Client: The target is the antitoxin Xre/MbcA/ParS-like toxin-binding domain-containing protein from Vibrio ishigakensis.

Target sequence: MQSQLDKSIQILSTWGANASQVEAILTSEFIQSELETRTKHIIAIQECLELLFSEQKRRVEFMAKKNKSALFPTKKPLEIISSGSLHDLEEVHAKVRSMVCI

Starting nanobody: QVQLQESGGGLVQPGGSLRLSCAASGFAFSVSNMGWFRQAPGKEREFVAASFASDGSTNYADSVKGRFTISTDNAKNTVYLQMNSLNSGDTAVYYCAARNVLSRRRNFAENIQYWGQGTQVTVSS

Structure prediction before any mutation:
């Protein structure tokens, strides 16, 4: 858990999240099982991005900048996740994963 | 490899000033709470100052409030401690410390993840 949490914080920071956004996504007020679920989603999103883009710069651009794909037409993926909603995190994960699948 | 490397310690006269620096690497500095502790010979390590990444707020031990200022530079991954109006009670080894922003413990001393090796400050009479 601590290793996954530290990894998730590093991933979020790499995507450009500030400390307030990290706290919203991974607040210690969550019970252990929810925090585990959230860290697994964050790590899985990064794993999908690694399959989609060979350069970390491209992965960061995808998460932190407006893109015009049908999957994220109005908000940057990082902005969506930063709501702190588990539903929003799961939605971003599902959308990014769909890009890896046929 | 996490590293916290303090510098800027030394010998100073009473009433003098020193600025400590702590260069950090190997962790997400911009989303970490940073702080300083000190330990005088024969005493317990005590909290001096903390800077909180989420809102930029600071906290100080009563014994240093108004005399010491903590600050950070995210571009250089460095935390500073400006120490003014030094007196003999400030003689100690000063340690840089870090913890991530997710700790709910308002007491910065709780859940420290990383410690520096320390830098000696001596206020001569």
């Amino acid at each position: 858990m601590q290793s996954q949490l530290d990894k998730s914080i590093q991933i979020l920071s790499t995507w450009g999240a500030n400390a307030s956004q990290v706290e919203a996504i991974l607040t210690s007020e969550f019970i252990q099982s929810e925090l585990e679920t959230r860290t697994k989603h964050i790590i899985a999103i990064q794993e999908c991005l690694e399959l989609l883009f060979s350069e970390q710069k491209r992965r960061v651009e995808f998460m932190a900048k407006k893109n015009k794909s049908a999957l994220f037409p109005t908000k940057k993926p990082l902005e969506i996740i930063s709501s702190g909603s588990l539903h929003d995190l799961e939605e971003v994960h599902a959308k990014v994963r769909s890009m890896v699948c046929i | 490899q996490v590293q916290l490397q303090e510098s800027g310690g030394g010998l100073v006269q009473p009433g003098g000033s020193l600025r400590l620096s702590c260069a950090a690497s190997g962790f997400a500095f911009s989303v970490s709470n940073m702080g300083w502790f000190r330990q005088a010979p024969g005493k317990e390590r005590e909290f001096v100052a903390a800077s909180f990444a989420s809102d930029g707020s600071t906290n100080y031990a009563d014994s240093v409030k108004g005399r010491f200022t903590i600050s950070t530079d995210n571009a250089k991954n460095t935390v500073y401690l400006q120490m003014n109006s030094l007196n003999s009670g400030d003689t100690a080894v000063y340690y840089c410390a870090a913890r991530n922003v997710l700790s709910r413990r308002r007491n910065f001393a709780e859940n420290i993840q990383y410690w520096g090796q320390g830098t000696q400050v001596t206020v001569s009479s």

Consultant: All structures and binding effects here are computed predictions, not experimental measurements.

Client: Numbering each chain sequentially, what does S54D+V101I+S103L+R104K do to the binder? On the target, Ser54 touches Ala19 and hydrogen-bonds to Glu23, Val101 meets Val22 and Glu23, Ser103 grazes Ser28, and Arg104 rests on Glu29.

Consultant: Predicted binding is reduced, so the starting design remains the incumbent. No reliable binding geometry emerges, though Asp54 might repel target Glu23.

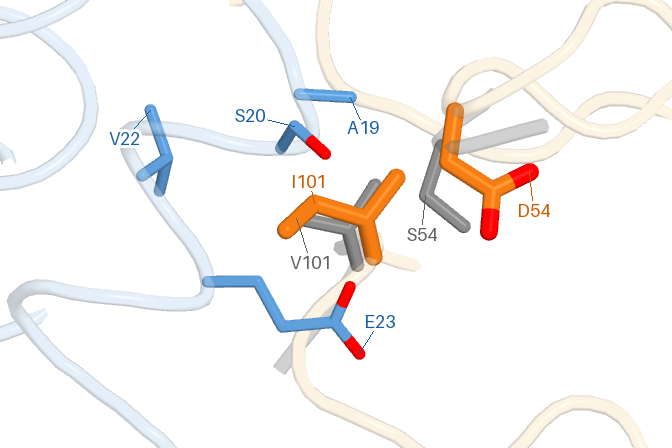
V101I and S54D near target Ala19, Val22 and Glu23, with old side chains gray, new ones orange and target residues blue. Here and below, any dashes link polar atoms that lie close in one sampled model; the description keeps to bonds found in a majority of the models.

Client: And A53P+V101I? Ala53 brushes target Ala19, while Val101 lies against target Val22 and Glu23.

Consultant: This variant scores below the incumbent. Its placement is uncertain, and neither swap can be singled out.

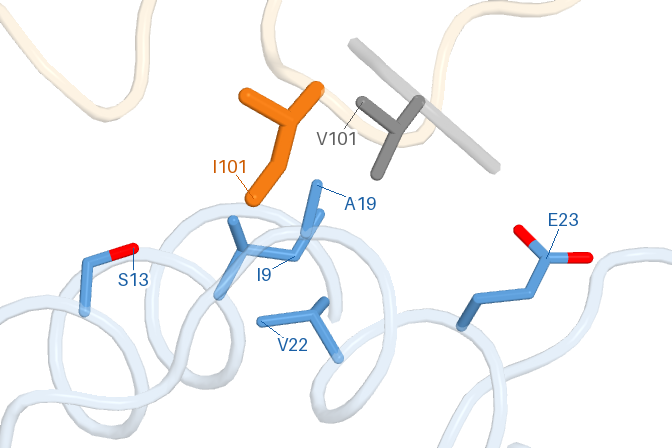
V101I near target Ala19, Val22 and Glu23.

Client: What about R104Y, replacing the arginine against target Glu29?

Consultant: Predicted binding is essentially unchanged, and Arg104 stays. The tyrosine contacts and hydrogen-bonds to target Thr27, perhaps trading one contact for a comparable one.

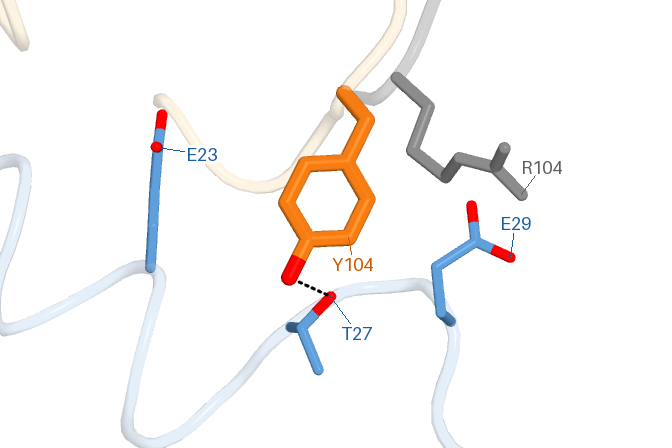
R104Y overlaid in the new pose, with target Glu23, Thr27 and Glu29.

Client: How does F27Y+A28I+S54K+V101K fare? Phe27 grazes target Gln10 and Ala28 rests on it; Ser54 and Val101 cover target Ala19, Val22 and Glu23.

Consultant: The modelled interaction gets weaker, with no dependable arrangement. Lysine might seem suited to target Glu23, but position 101 also faces nonpolar surface, where charge could be costly.

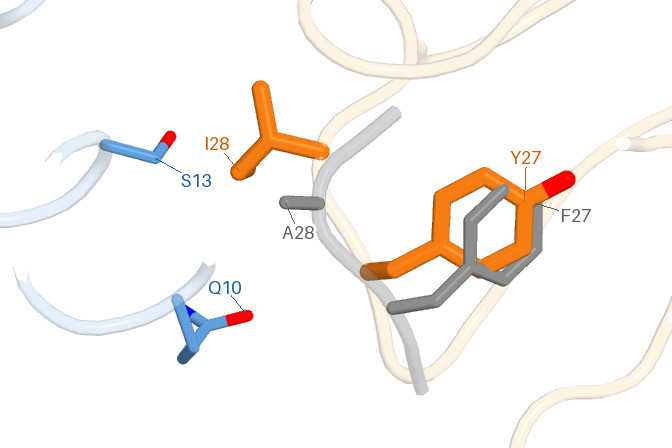
F27Y and A28I overlaid on the earlier pose, beside target Gln10 and Ser13.

Client: And F27W+A28R+V31A+S54G? Alongside those contacts of Phe27, Ala28 and Ser54, Val31 sits against target Asn18 and Ala19.

Consultant: Predicted affinity falls. The new contacts are unresolved, though shrinking binder residues 31 and 54 may remove useful packing.

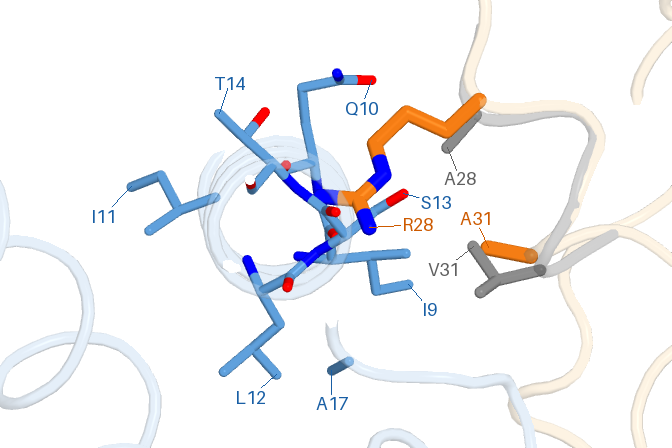
V31A and A28R on the earlier pose, near target Gln10, Ser13 and Ala17.

Client: What about A53M alone, where alanine only just reaches target Ala19?

Consultant: It is predicted to bind more weakly and cannot be placed reliably. Methionine may be too long for this spot in CDR2.

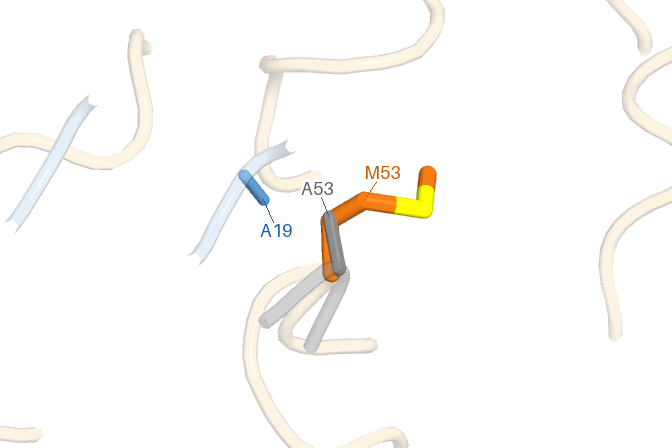
A53M beside target Ala19.

Client: And S54Y+R104H? Ser54 hydrogen-bonds to target Glu23, and Arg104 leans on target Glu29.

Consultant: The pair scores below the incumbent. Without a trustworthy structure, crowding by the tyrosine is only a guess.

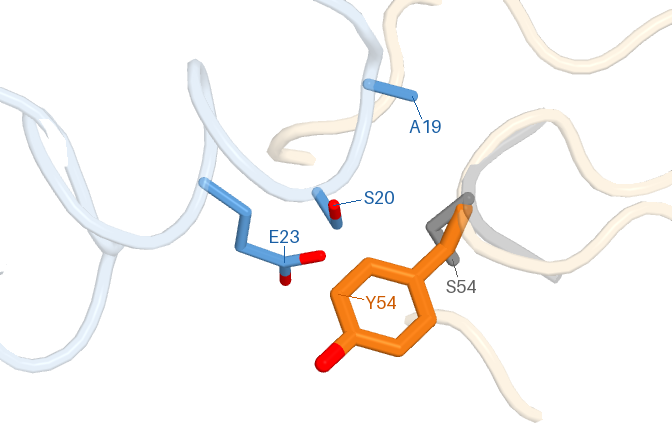
S54Y near target Ala19, Ser20 and Glu23.

Client: What does A53P+S103Y do? The old residues lightly touch target Ala19 and Ser28, respectively.

Consultant: Predicted binding is improved, making this the incumbent. Pro53 settles against target Ala19, while Tyr103 finds no consistent partner. Proline may add packing and stiffen CDR2, but it lost earlier alongside V101I, so it cannot take sole credit.

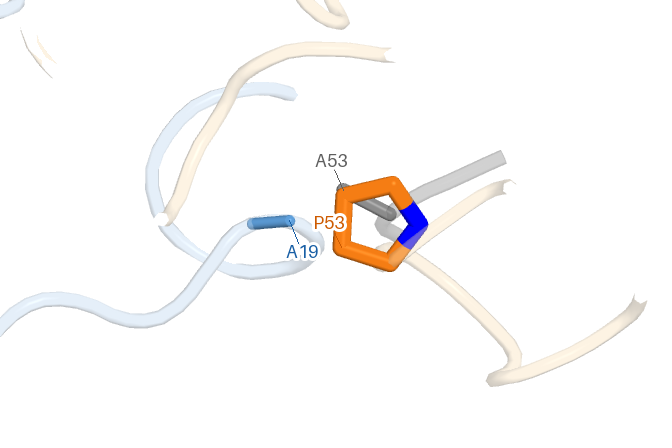
A53P beside target Ala19.

Client: And S30D+S54T+N100S+L102V? Ser30 and Ser54 hydrogen-bond to target Ser13 and Glu23, respectively, and Asn100 meets target Ile9. Leu102 contacts target Leu5, Ile9, Val22, Glu23 and Leu26, with a backbone hydrogen bond to Ser28.

Consultant: Predicted affinity rises, and all four swaps carry forward. Asp30 keeps its bond, and Ser100 only skims target Ile9. Thr54 lies against target Ala19 and Glu23, with a backbone hydrogen bond to Ser20. Val102 retains target Ile9 and Leu26 and adds a backbone-to-backbone bond with Ser28.

Nearby, Tyr103 now rests on target Ser28, and Arg104 gains a salt bridge to target Glu23. The shorter valine may let CDR3 seat more closely, although no swap is isolated.

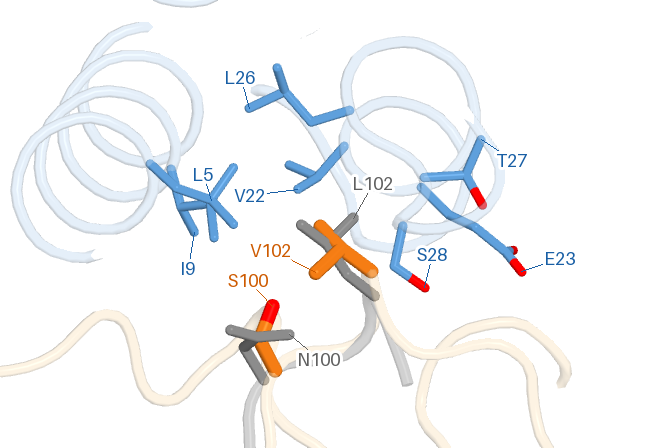
L102V and N100S near target Ile9, Leu26 and Ser28.

Client: What about V101L+R104H? Val101 now touches target Ala19 and Val22. Arg104 forms salt bridges with target Glu23 and Glu29 and hydrogen-bonds to Thr27.

Consultant: The modelled interaction gets much weaker, leaving no credible geometry. Histidine is shorter and mostly neutral, so it probably cannot sustain those bridges, and leucine may fit poorly too.

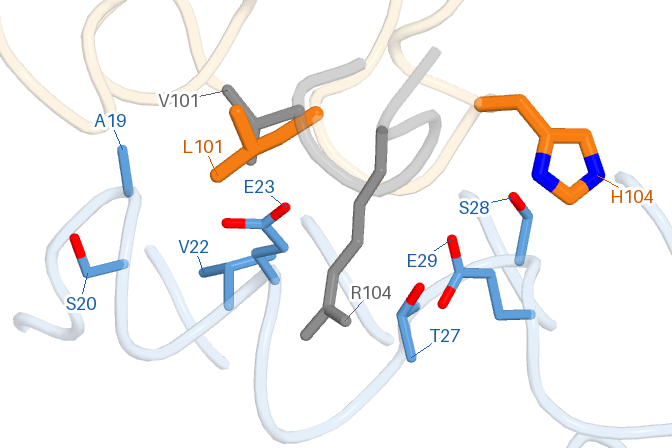
R104H and V101L on the earlier pose, near target Val22, Glu23 and Glu29.

Client: And V102P? Val102 contacts target Ile9 and Leu26 and pairs its backbone with Ser28.

Consultant: Predicted affinity falls sharply. The structure is uncertain, but proline lacks an amide hydrogen and restricts the backbone, so it likely disrupts that pairing.

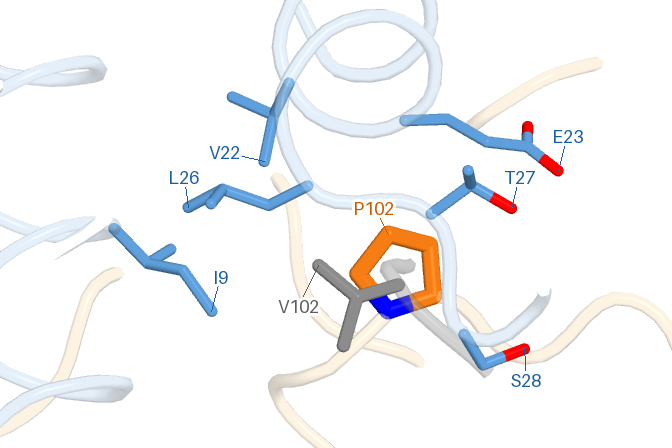
V102P near target Ile9, Leu26 and Ser28.

Client: How about F27P, given that Phe27 hardly reaches target Gln10?

Consultant: It scores far below the incumbent, with no settled placement. Target contacts don't explain this; the phenylalanine may support the fold of CDR1.

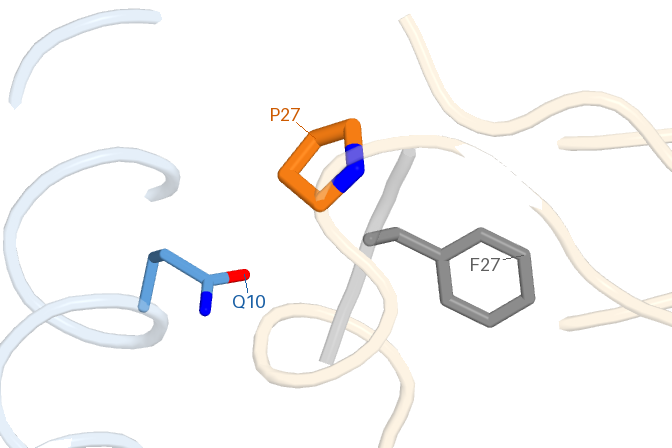
F27P on the earlier pose, beside target Gln10.

Client: And S100R+R104P+Q113R+Y114P? Ser100 skims target Ile9, and Arg104 bridges the target glutamates. Gln113 hydrogen-bonds to target Asp6, which Tyr114 brushes.

Consultant: Predicted binding is greatly reduced, and the new contacts cannot be assigned. Lost salt bridges and proline distortion of CDR3 are both plausible causes.

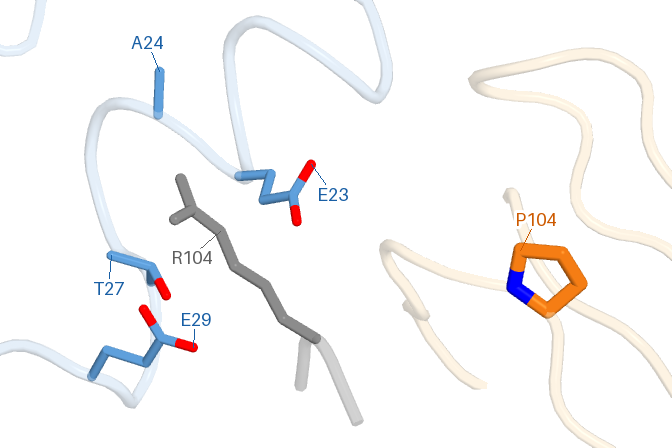
R104P on the earlier pose, near target Glu23, Thr27 and Glu29.

Client: What of A28I+S100T+V101L+V102L? Ala28 has a backbone hydrogen bond to target Gln10, and Ser100 grazes target Ile9. The valines cover target Ile9, Ala19, Val22 and Leu26.

Consultant: This variant is predicted to bind far more weakly, in no clear orientation. The larger side chains may crowd the interface, although earlier incumbents accommodate Leu102.

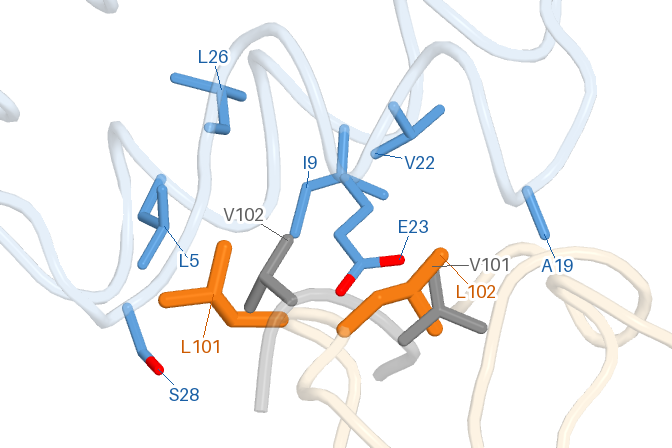
V102L and V101L near target Ile9, Ala19, Val22 and Leu26.

Client: And D30P, where Asp30 hydrogen-bonds to target Ser13?

Consultant: The modelled interaction gets stronger, and this becomes the incumbent. Pro30 gives up the bond and merely grazes target Ala19, so contacts don't account for the gain. Proline may hold CDR1 in a suitable shape.

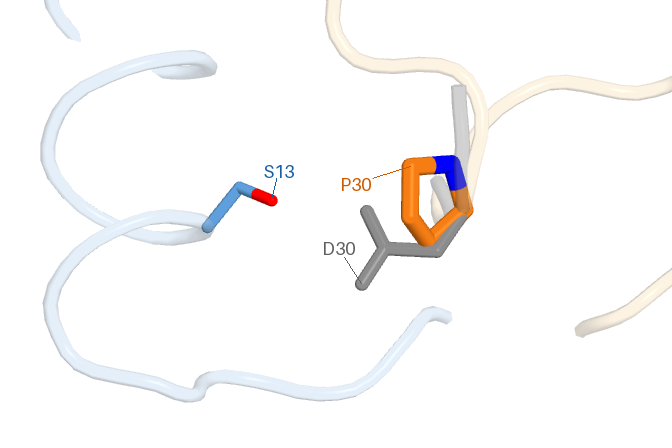
D30P beside target Ser13.

Client: What about A28L+P30K+V102I+R104K? Ala28 brushes target Ile9, Gln10 and Ser13, and Pro30 skims target Ala19. Val102 meets target Ile9, Leu26 and Thr27, while Arg104 bridges both target glutamates.

Consultant: Predicted binding is reduced. Leu28 has no lasting contact, Lys30 touches only lightly, and Ile102 adds target Leu5. Lys104 keeps the bridge to target Glu23 but loses the one to Glu29 and the bond to Thr27. Binder Val31 leaves target Ala19 and Val22 for Ile9, as Phe27 settles on target Gln10 and Ser13. The lost contacts may outweigh the new ones.

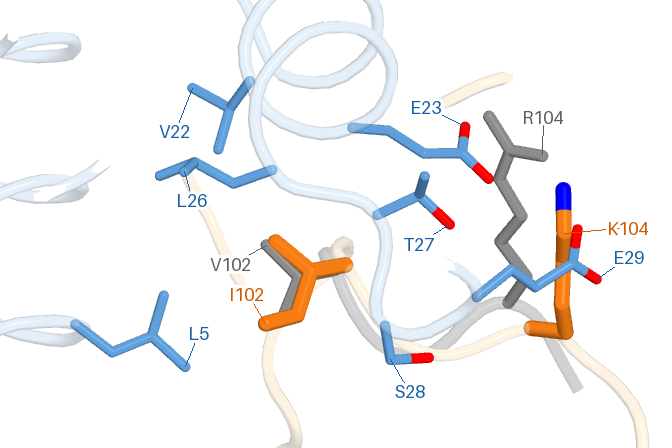
V102I and R104K near target Leu5, Glu23, Thr27 and Glu29.

Client: And V31I+T54L+R104K+Y114M? Val31 covers target Ala19 and Val22, and Thr54 meets target Ala19, Ser20 and Glu23. Arg104 holds its bridges, and Tyr114 grazes target Asp6.

Consultant: Predicted affinity falls steeply, and the complex is poorly defined. Extra bulk around target Ala19 could contribute, as could lysine's more limited hydrogen bonding.

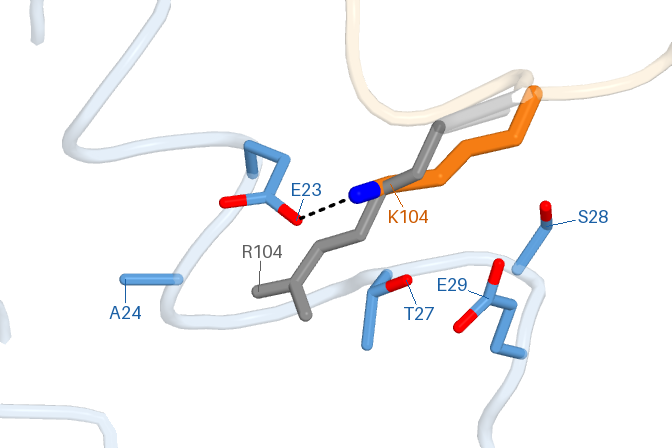
R104K near target Glu23, Thr27 and Glu29.

Client: How does V102I+Q113T do? Val102 lies against target Ile9, Leu26 and Thr27, and Gln113 lightly touches target Gln2 and Asp6.

Consultant: It scores far below the incumbent. Ile102 keeps valine's contacts, including the bonds to target Ser28, and adds target Leu5; Thr113 has no regular partner. These small differences don't explain so large a drop.

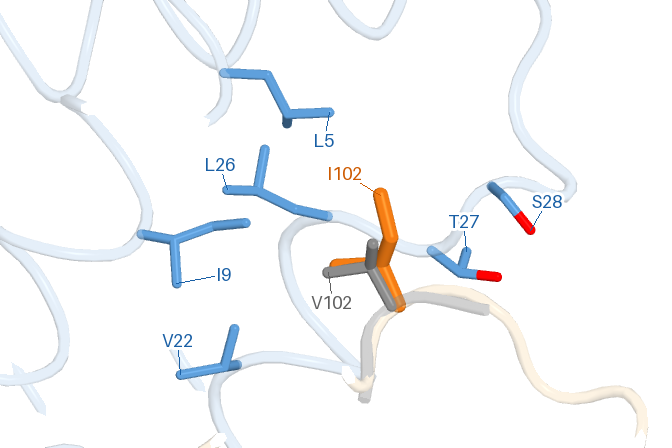
V102I near target Leu5, Ile9, Leu26 and Ser28.

Client: Which design is best overall?

Consultant: The one carrying S30P+A53P+S54T+N100S+L102V+S103Y. It is predicted to bind far more tightly than the start, with moderate confidence in its interface.

Final sequence: QVQLQESGGGLVQPGGSLRLSCAASGFAFPVSNMGWFRQAPGKEREFVAASFPTDGSTNYADSVKGRFTISTDNAKNTVYLQMNSLNSGDTAVYYCAARSVVYRRRNFAENIQYWGQGTQVTVSS

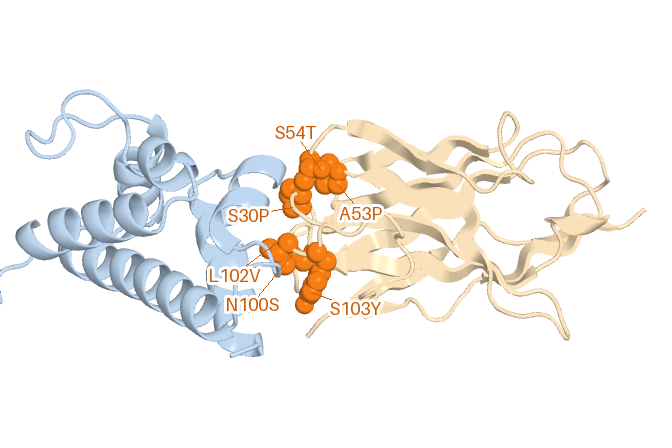
The final complex, with target pale blue, binder pale orange and side chains that differ from the start as orange spheres.

Client: What does this target want from a binder?

Consultant: The predictions favor compact side chains on its helices. Binder Val31 and Val101 cover target Ala19 and Val22, with Pro53 also against Ala19. Thr54 adds packing there and a backbone hydrogen bond to target Ser20. Val102 covers target Ile9 and Leu26 while pairing its backbone with the target loop at Ser28, where Tyr103 also rests. At binder position 104, arginine's broad, positively charged tip suits target Glu23, Thr27 and Glu29 together.

They disfavor methionine at binder position 53 and proline at 27 or 102, although proline suits 30 and appears to suit 53. Enlarging residues 54, 101 or 102, or replacing Arg104 once its bridges form, also looks best avoided, though that evidence comes from combined swaps.